Designing a minibinder against a McjB C-terminal domain protein

The target is the microcin J25-processing protein McjB C-terminal domain-containing protein from Nostocales.

Target sequence: MNNNNIDYLITILQQRAELFTKTNKNPDFLYKSVDSLVLAYGQPFTKQIKSPFKGEPKSCFKNCYQALYDFSKLNYCEGFAISNLGIPIIHAWLVNDNLEVIDPTWTGDRFQNCAYFGIVFTEDFVLEMTEKTEKYGILESDYLMDYQLQRQGFPPHALRTFNR

Starting binder: NKKKKKPFLIFLILLFKFIYFLNTIFLFFHGSPDAERFAFKIDYEMHDELFELEEDDDDEDIDEVFKLLREQ

Computed backbone of the complex, before any changes:
Amino acid sequence: MNNNNIDYLITILQQRAELFTKTNKNPDFLYKSVDSLVLAYGQPFTKQIKSPFKGEPKSCFKNCYQALYDFSKLNYCEGFAISNLGIPIIHAWLVNDNLEVIDPTWTGDRFQNCAYFGIVFTEDFVLEMTEKTEKYGILESDYLMDYQLQRQGFPPHALRTFNR
Amino acid sequence: NKKKKKPFLIFLILLFKFIYFLNTIFLFFHGSPDAERFAFKIDYEMHDELFELEEDDDDEDIDEVFKLLREQ
Repeated sequence: MNNNNIDYLITILQQRAELFTKTNKNPDFLYKSVDSLVLAYGQPFTKQIKSPFKGEPKSCFKNCYQALYDFSKLNYCEGFAISNLGIPIIHAWLVNDNLEVIDPTWTGDRFQNCAYFGIVFTEDFVLEMTEKTEKYGILESDYLMDYQLQRQGFPPHALRTFNR
Repeated sequence: NKKKKKPFLIFLILLFKFIYFLNTIFLFFHGSPDAERFAFKIDYEMHDELFELEEDDDDEDIDEVFKLLREQ
């Protein structure tokens, strides 16, 4: 079932990205949608472990941001996640150095088989963007920068890379 | 009663999927970065409201309902 959920998530993101490429005619946007931005910079996550802490409900961006102050070994991610509801949700989560997903917001047994597709950010970029926009959620806050990220993509220093 | 709550949960899930479908169609005809952002906010707010029942003993009911709907 995890393979089906991640394949399904990727398929939906691709379909929506193709749709918005046809309908968003603004030549200033390198990425015509958040879907295409996330597809360009993101990756699937196939391993998930139970979160060692529980954050406030409905506060995924804040929960994951605040975890960076408490857990130096965790990395901040944003993108899309899909639960048993089958609808892609813009979301934030954490990953450890083994790329295992830790989701302090969607806790409990019902969320242990979610699929995640998204971008791993450096801590410096997360702090930079949060200070600049004064809001939690990098992708959701792009509008406060006149969609700089959709227009231009991410700078290289934004992206946390792991050895292949 | 678990049986009485299950039809209500099915209704809410179907309503959320229907609203998601309508919003997707709307974005196709009125696609803009602002419209997309607003739709994503609605989606995650509705999702989290549905699963706010975590402090209730109903989270297995939600999973069972989605298994039934998905397998049909």

All structures and binding effects here are computed rather than measured, and they may be mistaken.

Q: What does H47F do in the starting binder's second helix?

A: The substitution is predicted to be tolerated. H47 hydrogen-bonds to target S83 and sits among L85, I89, W106 and F111. Phenylalanine gives up the bond but keeps these neighbors, suggesting that a ring is enough in this mostly nonpolar pocket. The starting binder remains the incumbent, the best design so far and the basis of the next variant.

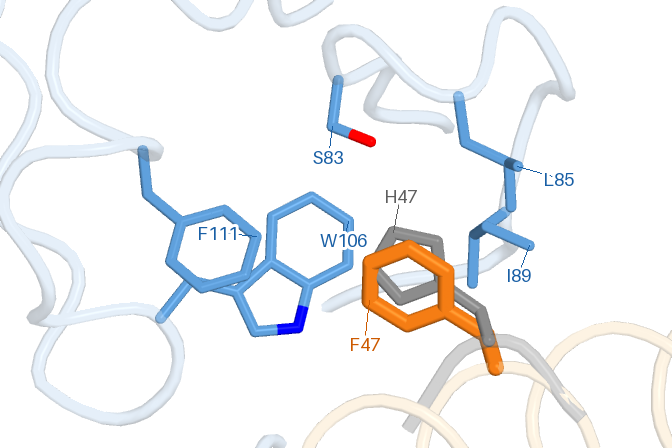
H47F beside target S83, L85, I89, W106 and F111, with the old side chain gray, the new one orange and target residues blue. Here and below, any dashes link polar atoms that lie close in one sampled model; the text follows the consensus of the predictions, so the two can differ.

Q: How does the binder fare with F28K and E36K?

A: The pair is predicted to be tolerated, and the incumbent stays. In the first helix, position 28 keeps target L19 but loses T23. In the second, E36 touches target F20, S33 and V34 and hydrogen-bonds to the V34 backbone, while lysine retains only F20. Removing a negative charge near target D35 may offset these losses.

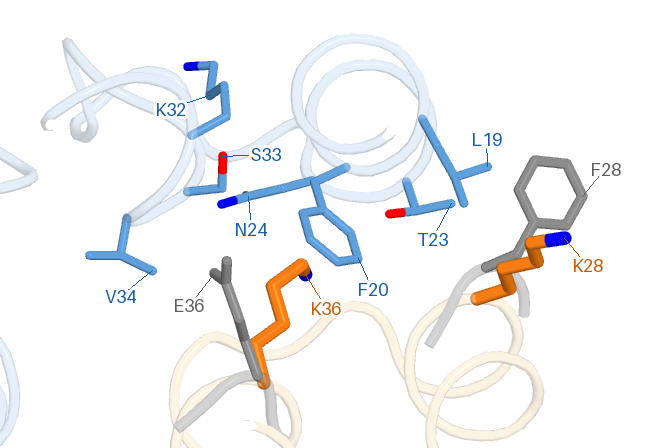
F28K and E36K with target L19, F20, T23, S33 and V34.

Q: What about D48E, in the second helix?

A: The predicted effect is neutral, so the incumbent holds. The longer acid still meets target K58 and hydrogen-bonds to W106, apparently doing the same job.

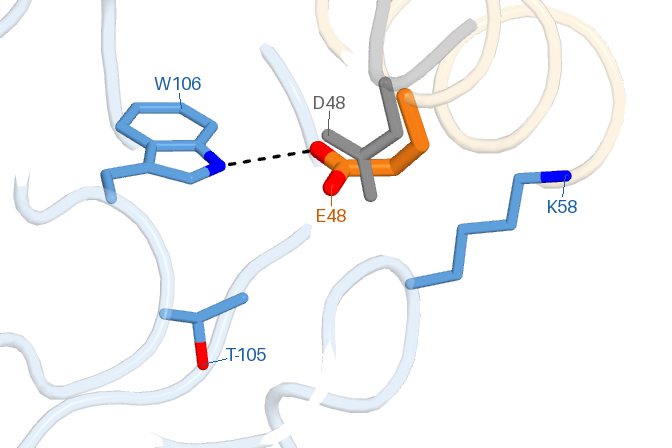
D48E near target K58 and W106.

Q: What follows from E36P?

A: This substitution is predicted to be damaging and is dropped. No reliable binding arrangement emerges to replace glutamate's contacts with target F20, S33 and V34. Proline lacks a backbone amide hydrogen and may distort the second helix.

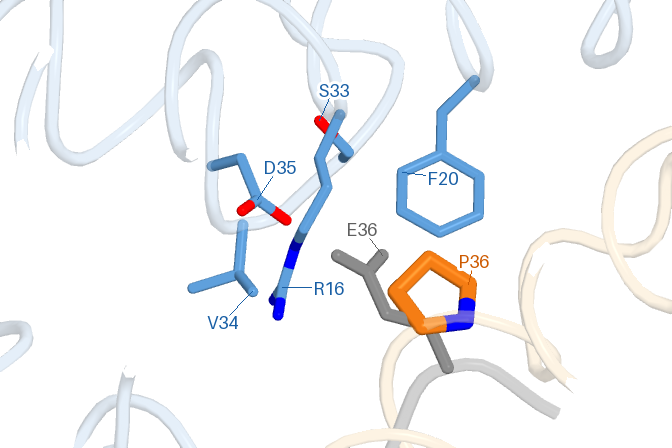
E36P with target F20, S33, V34 and D35.

Q: How do I13A and F66Y compare with the incumbent?

A: They are predicted to be tolerated, without displacing it. Alanine in the first helix only grazes target L85, which I13 rests against. Tyrosine in the third loses F66's hold on target N84 and L85. Those contacts seem dispensable.

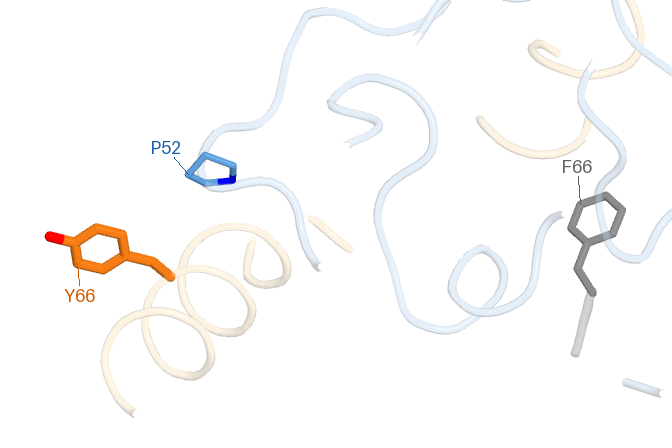
F66Y and target P52, with the old binder overlaid on the new pose.

Q: What happens with D63E and F66I, both in the third helix?

A: The predicted result is little change, and neither is kept. Position 63 loses its hydrogen bond to target N84 and now merely brushes D109 and R110. Isoleucine at 66 still covers target N84 and L85, so that contact needs no ring.

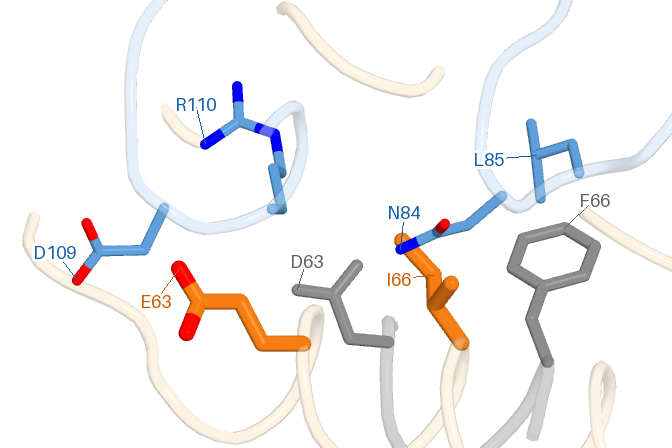
D63E and F66I with target N84, L85, D109 and R110.

Q: What is the effect of R37H with E54Q?

A: The pair is predicted to be advantageous and becomes the incumbent. In the second helix, R37 leans on target Y143. Histidine keeps that contact, adds E140 and hydrogen-bonds to its backbone. Loop position 54 goes from grazing target R110 to having no stable partner. Histidine's closer fit is a plausible cause, but neither substitution is tested alone.

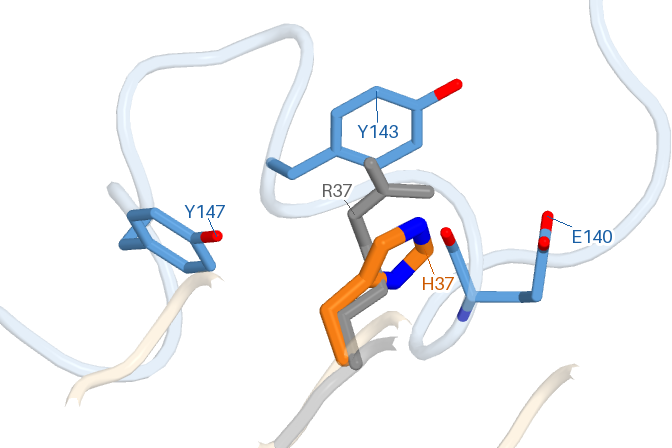
R37H with target E140, Y143 and Y147.

Q: What comes of E36S and E49W, both in the second helix?

A: Together they are predicted to be severely damaging and are discarded. The variant has no dependable pose. Serine shortens the side chain beside target F20 and V34, and tryptophan cannot form E49's salt bridge to target K58. Either could be responsible.

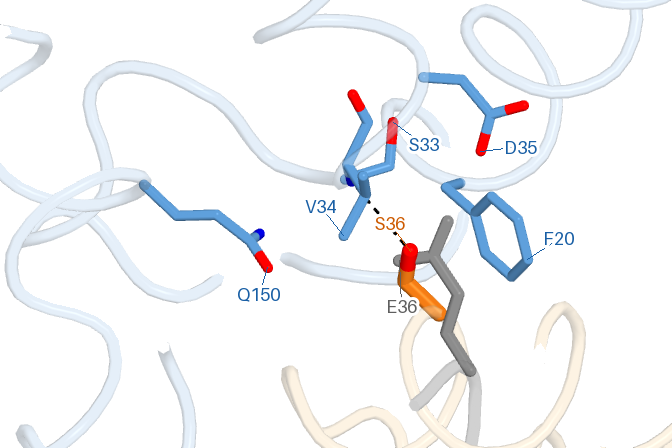
E36S with target F20, S33, V34 and D35.

Q: And E36N alone?

A: Asparagine is predicted to be tolerated, leaving the incumbent in place. It keeps target F20, S33 and the V34 backbone bond, and replaces the repulsion from D35 with a hydrogen bond. Binder F40 meanwhile gains target E140 but loses R16 and F80, which may cancel any benefit.

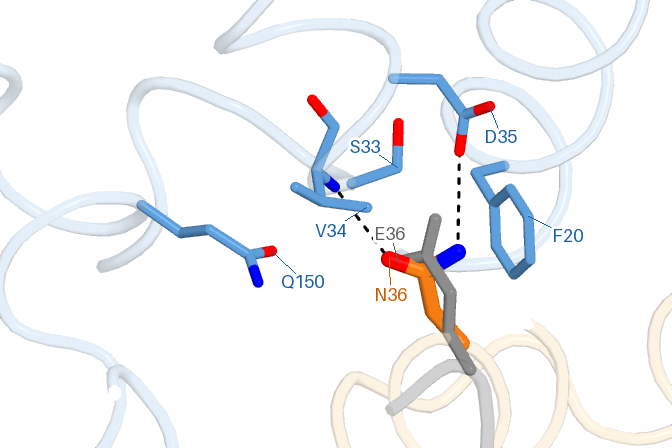
E36N with target F20, S33, V34 and D35.

Q: What does T24I do in the first helix?

A: It is predicted to be advantageous and joins the incumbent. Threonine has no lasting target contact, whereas isoleucine reaches target R16, whose long carbon chain can accept a nonpolar neighbor. Binder K17 also gains target I87, and binder Y44 a hydrogen bond to target E140, so the helices may seat better overall.

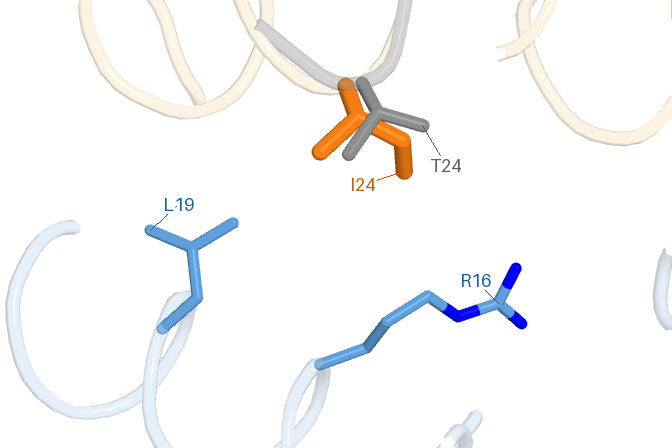
T24I near target R16 and L19.

Q: How does F28M fare, further along that helix?

A: The substitution is predicted to be strongly damaging and is not kept. Methionine adds target F20 and T23 to phenylalanine's L19 contact, but the binder shifts, and its I13 and F16 leave the target's L85 and I87 patch. The local gain may cost fit elsewhere. Flexibility alone is no explanation, since lysine was tolerated here alongside E36K.

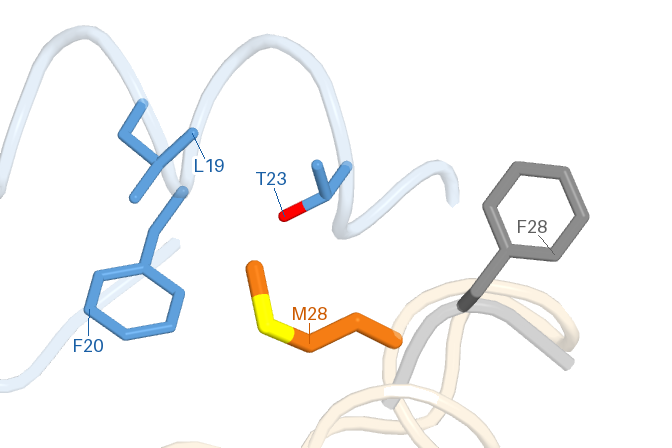
F28M with target L19, F20 and T23, with the old binder overlaid on the new pose.

Q: What results from L27V and F51Q?

A: This variant is predicted to be strongly advantageous and takes over as incumbent. Valine preserves the first helix's contact with target F20. In the second helix, F51 lies against target R110 and F111. Glutamine keeps F111, adds L85, and hydrogen-bonds to S83, N84 and R110, with a backbone bond to R110 too. Its amide seems suited to these polar loop residues, although L27V may contribute.

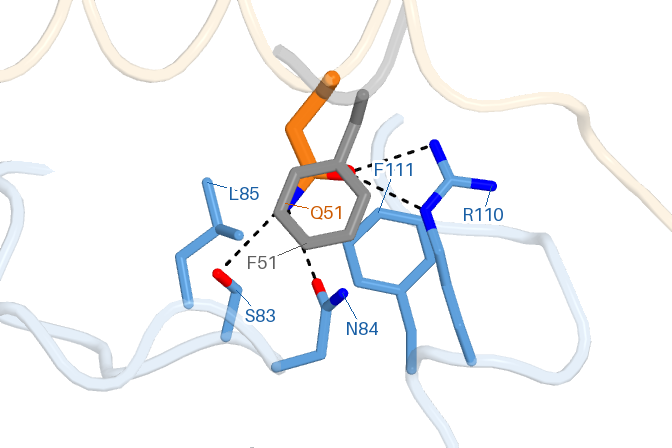
F51Q with target S83, N84, L85, R110 and F111.

Q: What about P33G with D57W?

A: Both together are predicted to be tolerated, and the incumbent is unchanged. Early in the second helix, glycine loses proline's nonpolar contact with target F29 and Y147 but keeps the backbone bond to Y147. Loop position 57 has no stable target partner before or after.

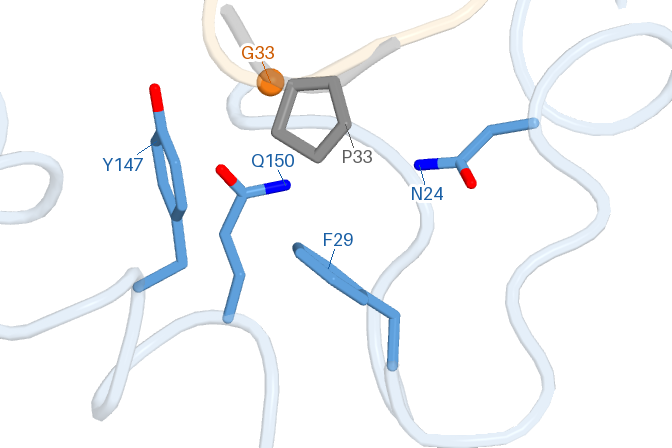
P33G near target F29 and Y147.

Q: How do E36L and D56G change things?

A: They are predicted to be highly damaging and are set aside. Leucine leaves target F20, S33 and V34 for N24, while glycine in the loop swaps a salt bridge to target R110 for a backbone bond. The binder shifts, pulling its P33 off target F29 and breaking the backbone bond to Y147. The two effects cannot be separated.

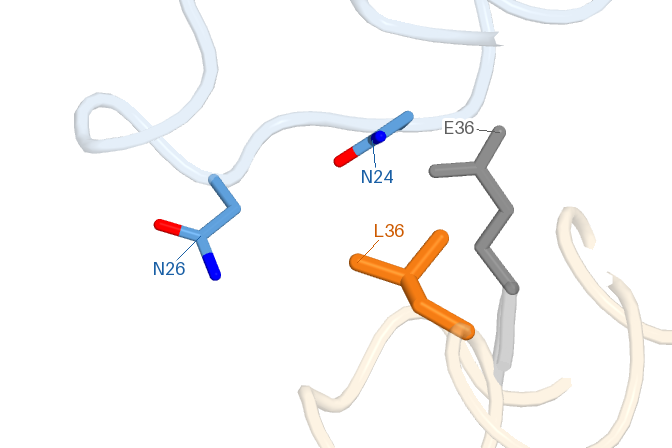
E36L with target N24 and N26, with the old binder overlaid on the new pose.

Q: What happens with E36R and Q51F?

A: The pair is predicted to be severely damaging, so the incumbent stands. Arginine keeps target F20 and S33, adds N24, and bonds to the backbone of K32 instead of V34. Phenylalanine forfeits the hydrogen bonds to target S83, N84 and R110. This fits a role for Q51, but arginine may share the blame.

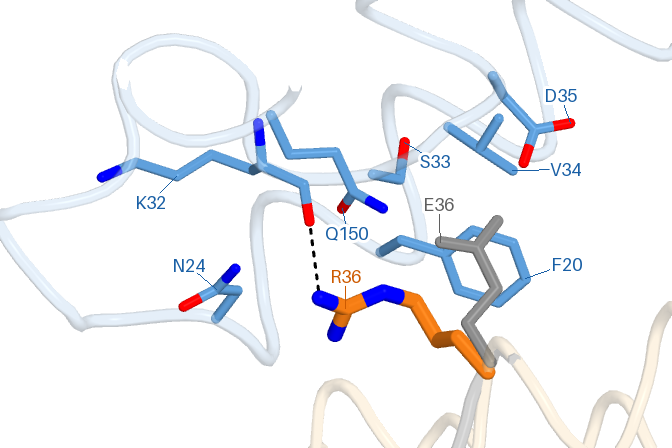
E36R with target F20, N24, K32, S33 and V34.

Q: How does the binder respond to F16M and P33T?

A: These substitutions are predicted to be tolerated and are not adopted. Methionine in the first helix keeps target I87 and adds L85. Threonine keeps target F29 and Y147 and hydrogen-bonds to N24, but the backbone bonds from binder positions 33 and 34 to Y147 disappear. Gains and losses seem to balance.

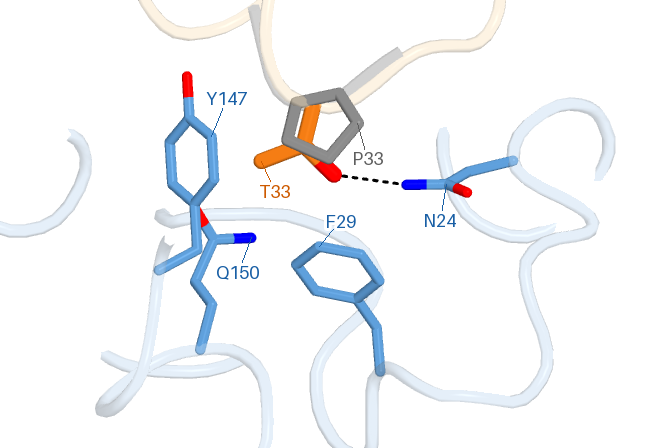
P33T with target N24, F29 and Y147.

Q: What do E36M and D59S do?

A: The combination is predicted to be damaging, and the incumbent remains. Methionine touches target F20 and S33 but loses V34, while position 59, in the third helix, has no steady partner either way. The V34 loss alone cannot explain this, because the tolerated lysine variant shares it.

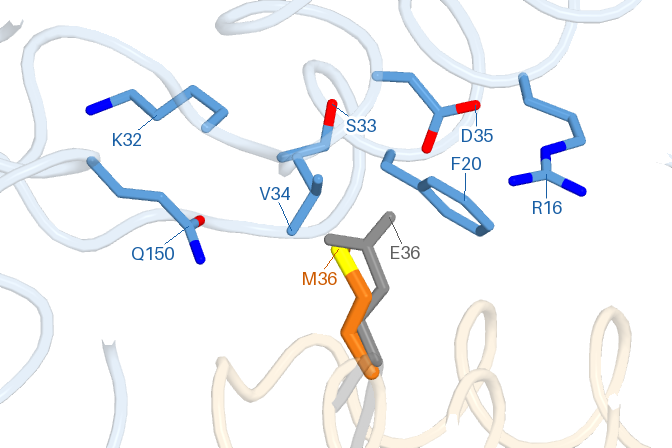
E36M with target F20, S33, V34 and D35.

The best design overall carries T24I, L27V, R37H, F51Q and E54Q, and is predicted to bind far better than the starting binder.

Final binder: NKKKKKPFLIFLILLFKFIYFLNIIFVFFHGSPDAEHFAFKIDYEMHDELQELQEDDDDEDIDEVFKLLREQ

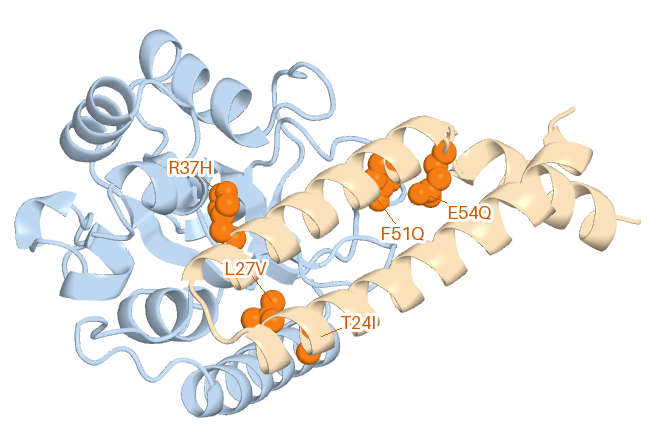
The final complex, with the target pale blue, the binder pale orange and side chains that differ from the start as orange spheres.

The predictions favor a first helix with nonpolar side chains at binder positions 24, 27 and 28, against target L19, F20 and T23, while binder F16 and Y20 cover target I87. In the second helix, they favor rings at 37, 40 and 44 around target I90, E140 and Y143, and histidine or phenylalanine at 47 in the pocket by target W106. Glutamine at 51 suits target S83, N84 and R110, though its benefit appears only alongside another substitution. The best design also pairs binder E49 with target K58 and binder D56 with target R110.

At binder position 36, the predictions favor glutamate or asparagine, with lysine tolerated in one pairing. They argue against proline there and methionine at 28. Serine, leucine, arginine and methionine at 36 deserve caution, as each appears only in a damaging pair. Added contacts are not enough if the binder slips from the target's L85 and I87 patch or from Y147.